# Substitutions in an antibody Fv against histone H1

The target is the H15 domain of histone H1 from Dictyostelium discoideum.

Target sequence: NHPTYQVMISTAIAHYKDRTGSSQPAIIKYIEANYNVAPDTFKTQLKLALKRLVAKGTLTMVKASYKLSE

Starting Fv, numbered sequentially along each chain: VH: EVQLVQSGAEVKKPGESLKISCKGSGYSFSYRPVGWVRQMPGKGLEWMGYIVPMHSYTRYSEKFKVQVTISADKSISTAYLQWSSLKASDTAMYYCARPHSGASSIHVYGVWGQGTLVTVSS VL: DIVMTQTPLSLSVTPGQPASISCRSSQSLLNKYGINQLHWYLQKPGQSPQLLIYEASNRFSGVPDRFSGSGSGTDFTLKISRVEAEDVGVYYCMQSLQVPPTFGQGTKVEIK

Backbone model:
């Protein structure tokens, strides 16, 4: 049982406070540490969510990292 | 400087409503959880719940789930804790708090508000 | 809910002497990354709680090195190598492995 991917991802990125954003592995590690996610599907669902949130403008992709959009 | 500044002490009667506030400054408020912790007079600390202001996502301790409402107004960087009908047993100090970025859990609180004393007496 | 049990509940210490506080959890606090989700706070008289130690042994920023944390799994210890007057207050352990996060009962430290 966990919140939406948008909530988990945005909280993870804000947590790290990196000026260059958070990498996908860092976001995965944070979410696995704080939420009960399904191991078989989680990484695939996360990748899809990151793509959707970038397309939507909620996240900005900088190199291989993700930032919360301003 | 990162700060959480809470609204002032309240003296209320049973049955009255109340909304206390916690204003964040010096950081990006909207995406960071704000937790609420209760301390009854002479007692220890109890986690009540948290909110992620940007999404209005809340999670509550089962003990407090029907007793309080946690909300936020991200436009003024403020989180709220609210009762629709206070009871004498709600007399306590209430703290808001924000996670420490160096910890892996969002429940490790590195910045705390100064507390809001709520006194409910008939 | 994970129950956190602190001992002692009260401690009176001569200035300059060491102090030790124990915290036991009802189940292991190790997460899947091998990190203990056990943290220590100090609440000085009339003040908000302040973070001292997180993840069993990491000192929070600005915390003097006379404070140290140790332990793993279910048994944890906070040590103060030389107690100073400013160290008086109530010390709480807290677990963050499961929701709801839970605190120990507190240990009141006084100077005699």
């Amino acid at each position: 049982n966990h919140p939406t991917y948008q909530v988990m991802i945005s909280t993870a990125i804000a947590h790290y406070k990196d000026r260059t954003g958070s990498s996908q592995p860092a976001i995965i590690k944070y979410i696995e540490a704080n939420y009960n996610v399904a191991p078989d599907t989680f990484k695939t669902q996360l990748k899809l969510a990151l793509k959707r949130l970038v397309a939507k403008g909620t996240l900005t992709m900088v190199k291989a990292s993700y930032k919360l959009s301003e | 400087e990162v700060q959480l500044v809470q609204s002032g002490a309240e003296v209320k009667k049973p049955g009255e409503s109340l909304k206390i506030s916690c204003k964040g400054s010096g950081y990006s408020f909207s995406y960071r959880p704000v937790g609420w912790v209760r301390q009854m007079p002479g007692k220890g600390l109890e986690w009540m719940g948290y909110i992620v202001p940007m999404h209005s996502y809340t999670r509550y301790s089962e003990k407090f789930k029907v007793q309080v409402t946690i909300s936020a107004d991200k436009s003024i960087s403020t989180a709220y804790l609210q009762w629709s009908s206070l009871k004498a047993s709600d007399t306590a100090m209430y703290y808001c708090a924000r996670p420490h970025s160096g910890a892996s859990s969002i429940h490790v609180y590195g910045v705390w508000g100064q507390g809001t004393l709520v006194t409910v007496s008939s | 809910d994970i129950v956190m049990t602190q001992t002692p509940l009260s401690l009176s210490v001569t200035p300059g002497q060491p102090a030790s506080i124990s915290c036991r959890s009802s189940q292991s606090l190790l997460n899947k990354y091998g990190i203990n989700q056990l943290h220590w706070y100090l609440q000085k008289p009339g003040q908000s709680p302040q973070l001292l130690i997180y993840e069993a042994s990491n000192r929070f920023s600005g915390v003097p090195d006379r404070f140290s944390g140790s332990g793993s799994g279910t048994d944890f210890t906070l040590k103060i190598s030389r107690v100073e007057a400013e160290d008086v207050g109530v010390y709480y352990c807290m677990q963050s492995l499961q929701v709801p996060p839970t605190f120990g009962q507190g240990t009141k430290v006084e100077i005699k």

All structures and outcomes here are computed predictions, and none has been verified by measurement.

## Round 1: heavy p.His55Phe

Under heavy p.His55Phe, the interface is predicted to become stronger. In CDR-H2, histidine rests against target Gln6 and Val7. Phenylalanine keeps both contacts and reaches target Ser10, while heavy Val52 settles against target Thr11. A larger, nonpolar ring probably covers this helix face more fully. The variant becomes the running best.

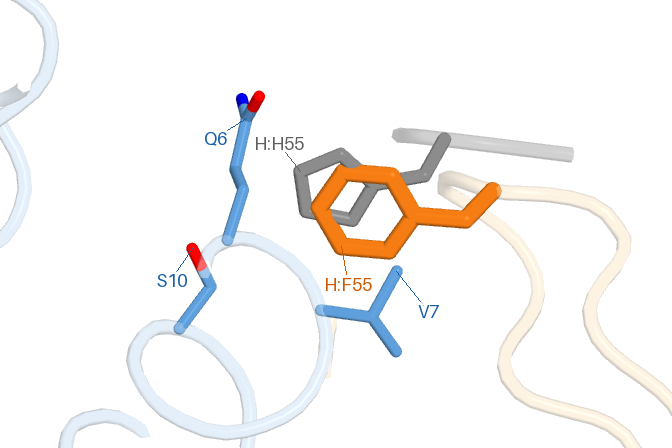
Heavy p.His55Phe, with the old side chain gray, the new one orange, and target Gln6, Val7 and Ser10 blue. Each close-up shows one of several predicted models, with close polar atoms joined by dashes; only those that persist from model to model count as bonds in the text.

## Round 2: heavy p.Ser104Tyr

Bearing heavy p.Ser104Tyr, the binder is expected to bind less strongly. This CDR-H3 position keeps its backbone hydrogen bond to target Asn34, and tyrosine adds packing against target Lys29 and Ala33, plus a hydrogen bond to that lysine.

Other contacts shift, however: heavy Tyr31 loses target Ala14, and heavy Ile106 stops packing against target Asn34. Accommodating the bulky ring may cost more than its contacts return. Serine stays.

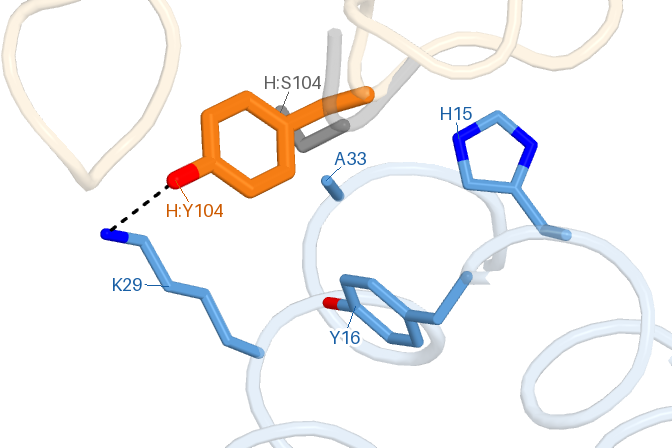
Heavy p.Ser104Tyr beside target His15, Tyr16, Lys29 and Ala33.

## Round 3: heavy p.Ser101Leu

Compared with the running best, the heavy p.Ser101Leu variant has worse predicted binding. This CDR-H3 serine hydrogen-bonds to target His15 through both backbone and side chain. Leucine keeps only the backbone bond and leans on target Lys17, while heavy Arg32 shifts from target Ala14 and His15 toward that same lysine. Crowding by the larger side chain is a plausible cause, and leucine is dropped.

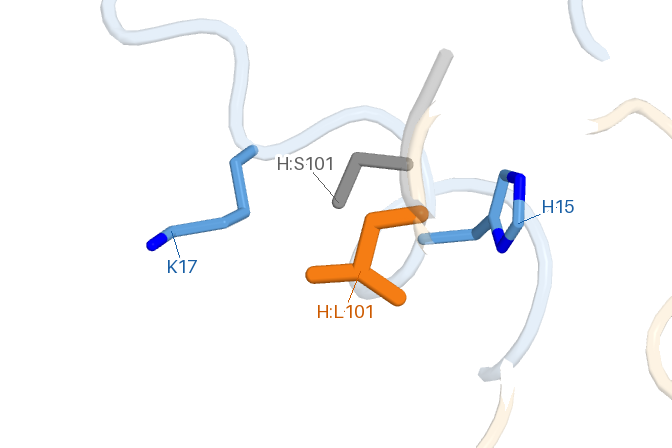
Heavy p.Ser101Leu with target His15 and Lys17.

## Round 4: heavy p.Tyr57Trp

Here's what heavy p.Tyr57Trp does to this binder: it leaves predicted affinity about the same. The CDR-H2 tyrosine lies against target Pro3. Tryptophan holds that contact and extends to target His2, and heavy Tyr31 picks up a hydrogen bond to target Glu70. Both new partners lie at the ends of the target chain, where flexibility may limit their value. The running best keeps tyrosine.

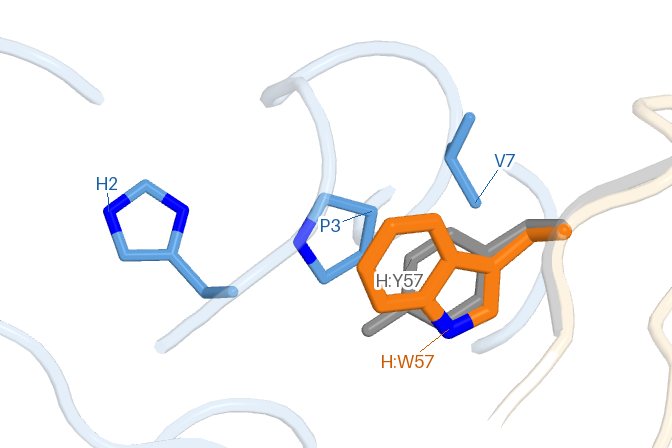
Heavy p.Tyr57Trp near target His2, Pro3 and Val7.

## Round 5: heavy p.Ser101Gly

Variant heavy p.Ser101Gly is predicted to be affinity-preserving. Removing the hydroxyl removes a hydrogen bond to the backbone of target His15, but the bond from the binder's own backbone survives. The hydroxyl therefore looks dispensable, which suggests that leucine's trouble here comes from its bulk. With nothing gained, serine remains.

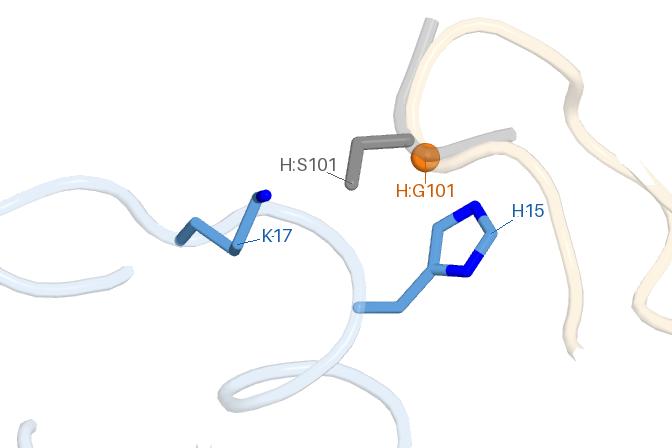
Heavy p.Ser101Gly with target His15 and Lys17.

## Round 6: heavy p.His100Leu

The binder bearing heavy p.His100Leu is modelled as sticking to the target worse than the running best. Either residue at this CDR-H3 position only grazes target His15. New contacts even appear elsewhere, including heavy Phe55 with target Thr11 and heavy Tyr57 with target Tyr35, so the contacts do not explain the decline. Histidine may help shape the loop, and it stays.

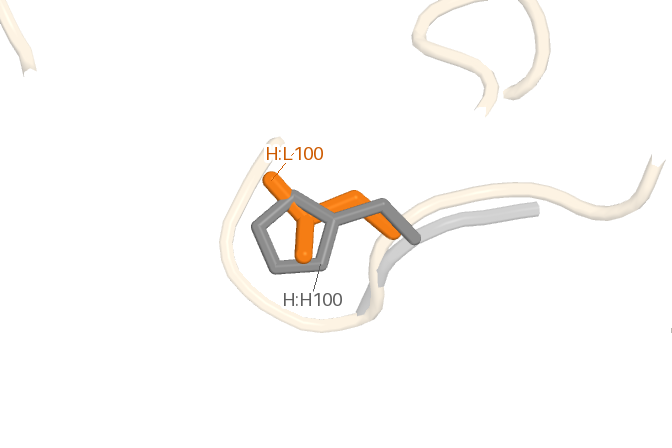
Heavy p.His100Leu, with no target residue close enough to draw.

## Round 7: heavy p.Arg32Asn

Under heavy p.Arg32Asn, the computed interface becomes neither stronger nor weaker. In the running best, this CDR-H1 arginine lies against target Ala14 and His15, which the shorter asparagine hardly reaches. Heavy Ser101 also loses its bond to the target His15 backbone, while light Tyr33 gains packing against target Glu32. Removing a positive charge near target Lys17 may help offset the losses. Arginine is retained.

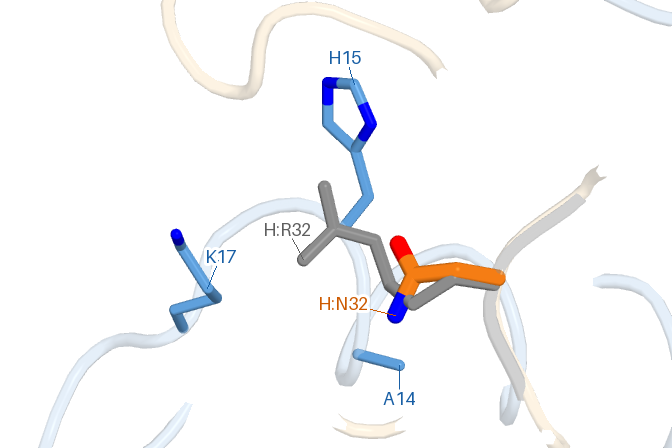
Heavy p.Arg32Asn alongside target Ala14, His15 and Lys17.

## Round 8: light p.Phe60Ala

With the light p.Phe60Ala substitution, the binder is predicted to bind less strongly. Neither residue at this CDR-L2 position makes lasting contact with the target, yet heavy Tyr31 loses its packing against target Ala14, as does heavy Arg32 against target His15. The effect is presumably indirect, perhaps because the ring supports the Fv's own structure. Phenylalanine stays.

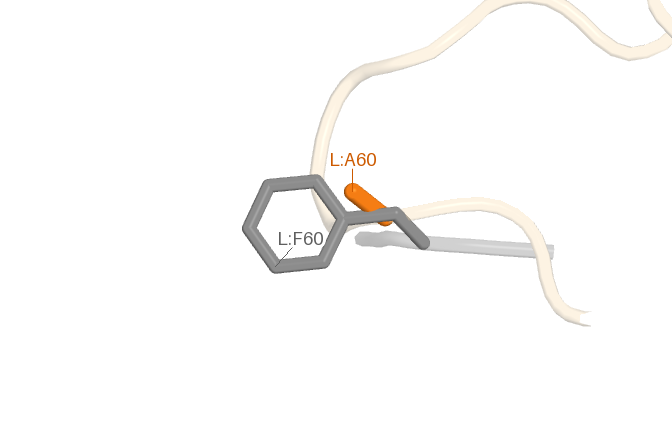
Light p.Phe60Ala, with no target residue near enough to show.

## Round 9: heavy p.Ala103Ser

Set against the running best, the heavy p.Ala103Ser variant is judged slightly better in predicted binding. Alanine and serine make the same backbone hydrogen bond from CDR-H3 to target His15, so the contacts leave this small gain unexplained. A hydroxyl might suit the loop's shape or its exposure to water. Serine is carried forward.

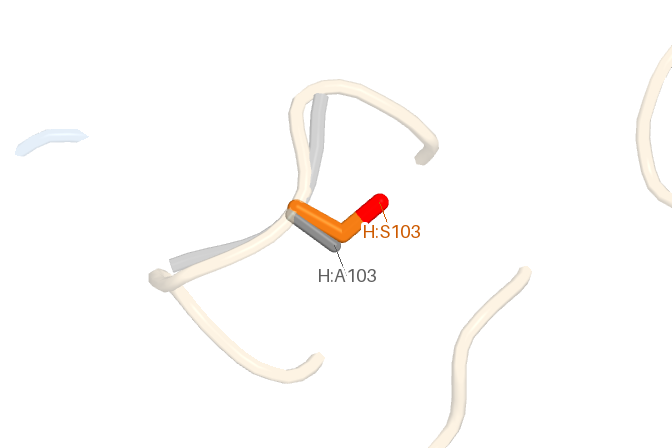
Heavy p.Ala103Ser, with no target residue within drawing range.

## Round 10: heavy p.Pro99Asn

Here's what heavy p.Pro99Asn does: it lowers predicted affinity. Proline, at the base of CDR-H3, only brushes target His15, whereas asparagine hydrogen-bonds to it. Heavy Arg32 also gains a bond to that histidine's backbone but loses contact with target Ala14. Proline restricts backbone motion, and losing that restraint may outweigh the added bonds. The running best keeps proline.

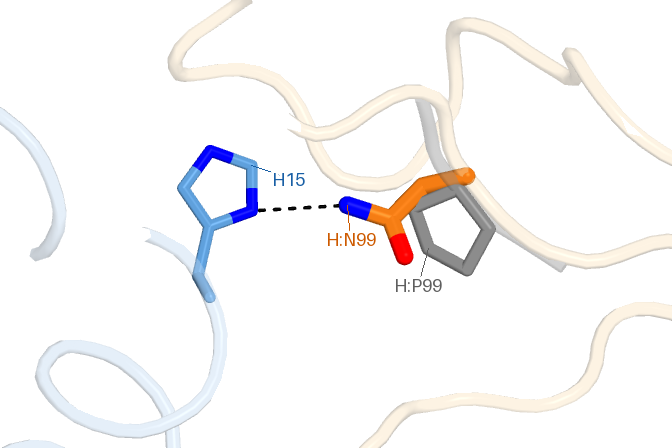
Heavy p.Pro99Asn next to target His15.

## Round 11: heavy p.Ser104Ile

Variant heavy p.Ser104Ile is computed to be affinity-enhancing. Isoleucine preserves serine's backbone hydrogen bond to target Asn34 and adds packing against target Lys29, Tyr30 and Ala33, although heavy Tyr31 loses target Ala14.

The lysine's carbon chain, the tyrosine ring and the alanine methyl offer a nonpolar patch. A compact, branched side chain seems to fit it better than the tyrosine of round 2, which does not pack against target Tyr30. Isoleucine joins the running best.

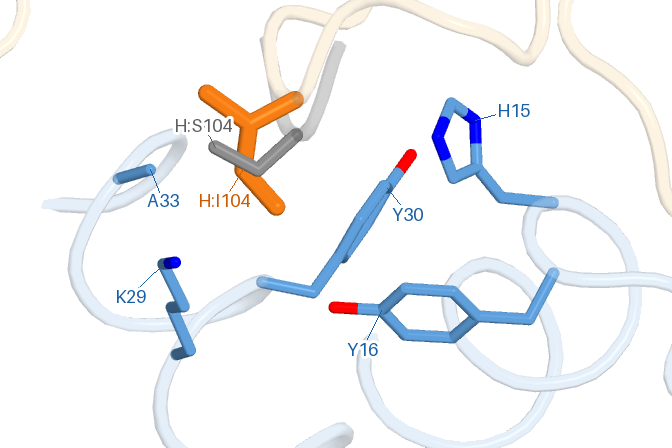
Heavy p.Ser104Ile among target His15, Tyr16, Lys29, Tyr30 and Ala33.

## Round 12: heavy p.Val52Thr

The binder bearing heavy p.Val52Thr is expected to stick slightly less well than the running best. The two residues are similar in shape, and both only skim target Thr11 from CDR-H2. Among the shifts elsewhere, heavy Ser101 and Ser103 lose their backbone bonds to target His15, and heavy Tyr57 loses target Val7. The added polarity may subtly change how the loops sit. Valine remains.

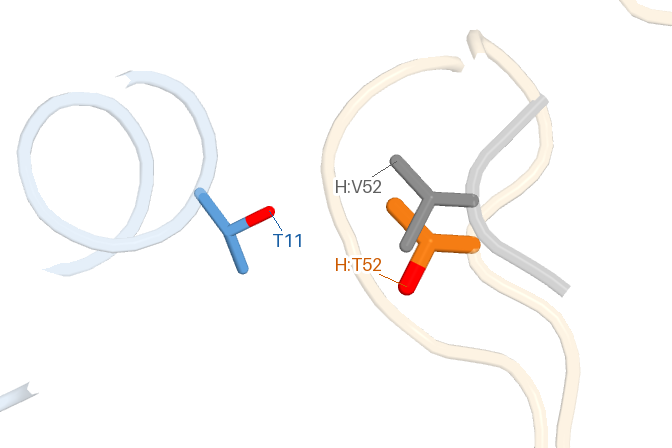
Heavy p.Val52Thr near target Thr11.

## Round 13: light p.Tyr33Glu

Under light p.Tyr33Glu, the interface is predicted to weaken. This CDR-L1 tyrosine lies along target Lys29 and hydrogen-bonds to target Glu32. Glutamate keeps the lysine contact and adds a salt bridge to it, but gives up the hydrogen bond and puts a negative charge beside target Glu32. Light Lys32 also stops packing against that residue. Repulsion and lost contacts probably outweigh the new bridge, and tyrosine stays.

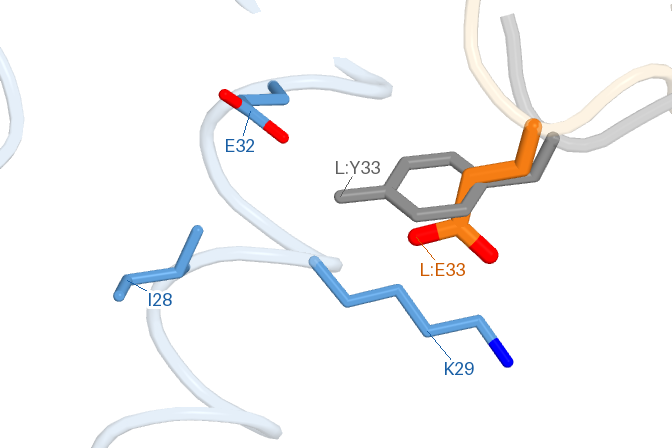
Light p.Tyr33Glu with target Ile28, Lys29 and Glu32.

## Round 14: heavy p.Ile104Gln

Bearing heavy p.Ile104Gln, the binder is modelled as binding less strongly. The backbone hydrogen bond to target Asn34 persists, but the packing against target Lys29, Tyr30 and Ala33 disappears. Glutamine has ample length, so its flexibility and polar tip are the likelier mismatch with this patch. Isoleucine is retained.

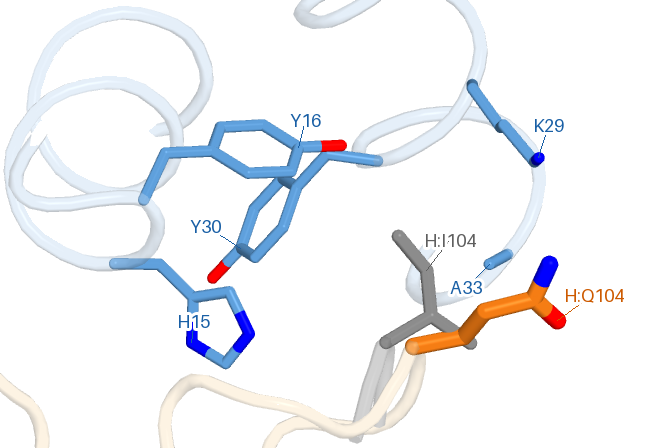
Heavy p.Ile104Gln among target His15, Tyr16, Lys29, Tyr30 and Ala33.

## Round 15: light p.Ile35Tyr

Weighed against the running best, the light p.Ile35Tyr variant comes out worse in predicted binding. Both side chains make only glancing contact with target Lys29 from CDR-L1, so the ring buys no extra packing. Meanwhile, light Lys32 ends up near target Lys43. That pairing of positive charges could contribute, though the link is indirect. The substitution is dropped.

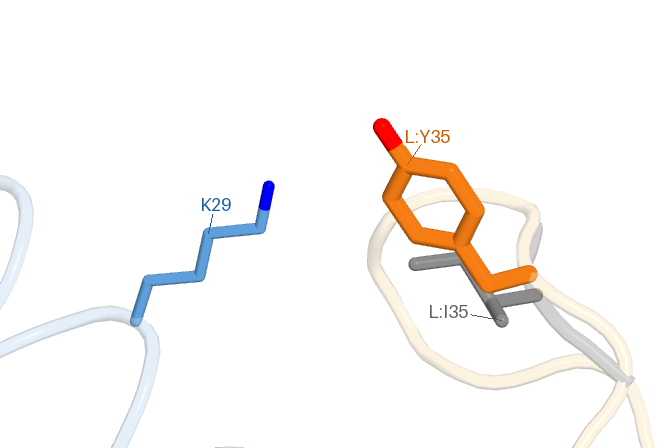
Light p.Ile35Tyr beside target Lys29.

## Round 16: heavy p.Ser105Gly

Here's what heavy p.Ser105Gly does to this binder: it slightly lowers computed affinity. This CDR-H3 position scarcely meets target Asn34 before or after. Its neighbours actually gain contacts, heavy Ile104 with target Tyr16 and heavy Ile106 with target Tyr35, so packing does not account for the result. Glycine may leave the loop too flexible. Serine stays.

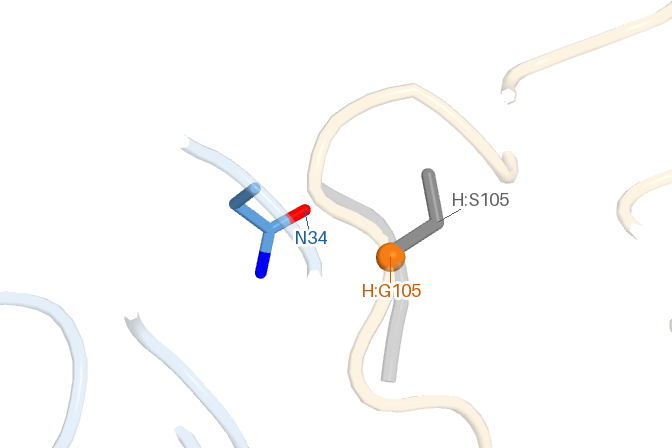
Heavy p.Ser105Gly near target Asn34.

## Round 17: heavy p.Ile106Met

Variant heavy p.Ile106Met is predicted to be affinity-enhancing. The CDR-H3 isoleucine packs against target Tyr30 and Asn34, with a backbone hydrogen bond to the latter. Methionine keeps both interactions with the asparagine and trades target Tyr30 for Tyr35. Its longer, unbranched chain may reach that ring more comfortably, and sulfur often pairs well with aromatics. The variant becomes the running best.

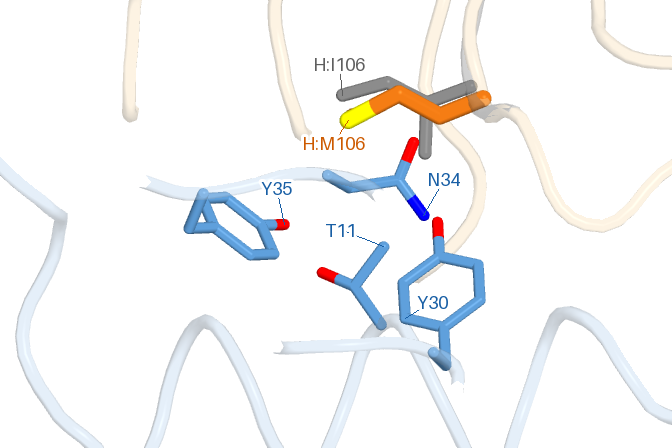
Heavy p.Ile106Met with target Thr11, Tyr30, Asn34 and Tyr35.

## Round 18: heavy p.Ile104Val

The binder bearing heavy p.Ile104Val is expected to stick about as well as the running best. Valine, a carbon smaller, retains the packing against target Lys29 and Ala33 and the backbone bond to target Asn34. It loses target Tyr30, but heavy Met106 picks up that contact, which may compensate. Isoleucine is kept.

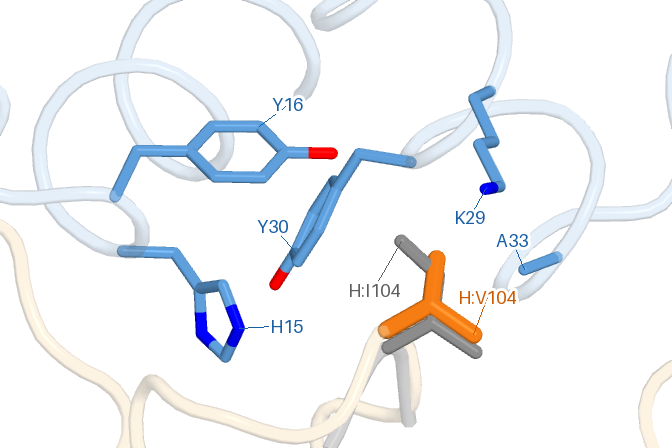
Heavy p.Ile104Val among target His15, Tyr16, Lys29, Tyr30 and Ala33.

## The final design

The overall best design carries heavy p.His55Phe, p.Ala103Ser, p.Ser104Ile and p.Ile106Met, with the light chain unchanged. Its predicted binding is far better than that of the starting Fv, and its interface is modelled with confidence.

Final Fv: VH: EVQLVQSGAEVKKPGESLKISCKGSGYSFSYRPVGWVRQMPGKGLEWMGYIVPMFSYTRYSEKFKVQVTISADKSISTAYLQWSSLKASDTAMYYCARPHSGSISMHVYGVWGQGTLVTVSS VL: DIVMTQTPLSLSVTPGQPASISCRSSQSLLNKYGINQLHWYLQKPGQSPQLLIYEASNRFSGVPDRFSGSGSGTDFTLKISRVEAEDVGVYYCMQSLQVPPTFGQGTKVEIK

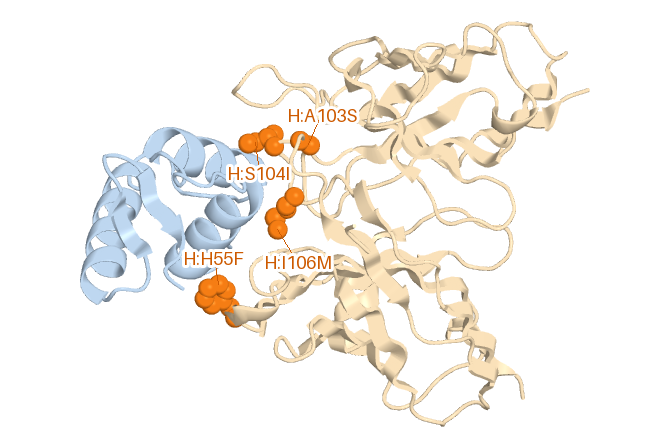
The final complex, with the target pale blue, the binder pale orange and the side chains that differ from the start as orange spheres.

## What this target wants from a binder

The predictions favor well-fitted nonpolar side chains: phenylalanine at heavy 55 against target Gln6, Val7 and Ser10; isoleucine or valine at heavy 104 against target Lys29 and Ala33; and methionine at heavy 106 against target Asn34 and Tyr35. Tyrosine or tryptophan at heavy 57 covers target Pro3, while heavy Tyr31 and Pro33, never varied, meet target Ser10 and Thr11.

Polar recognition comes largely from the CDR-H3 backbone, with heavy 101 and 103 bonding to target His15, and heavy 104 and 106 to target Asn34. Small residues are favored at heavy 101, and serine slightly over alanine at heavy 103. Light Lys32 and Tyr33 hold target Glu32 through a salt bridge and a hydrogen bond.

The predictions disfavor leucine at heavy 101, a bulky ring or polar side chain at heavy 104, and a negative charge at light 33. They also favor keeping heavy Pro99 and His100, light Ile35 and Phe60 and, more mildly, heavy Val52 and Ser105, even though these residues make little or no contact with the target.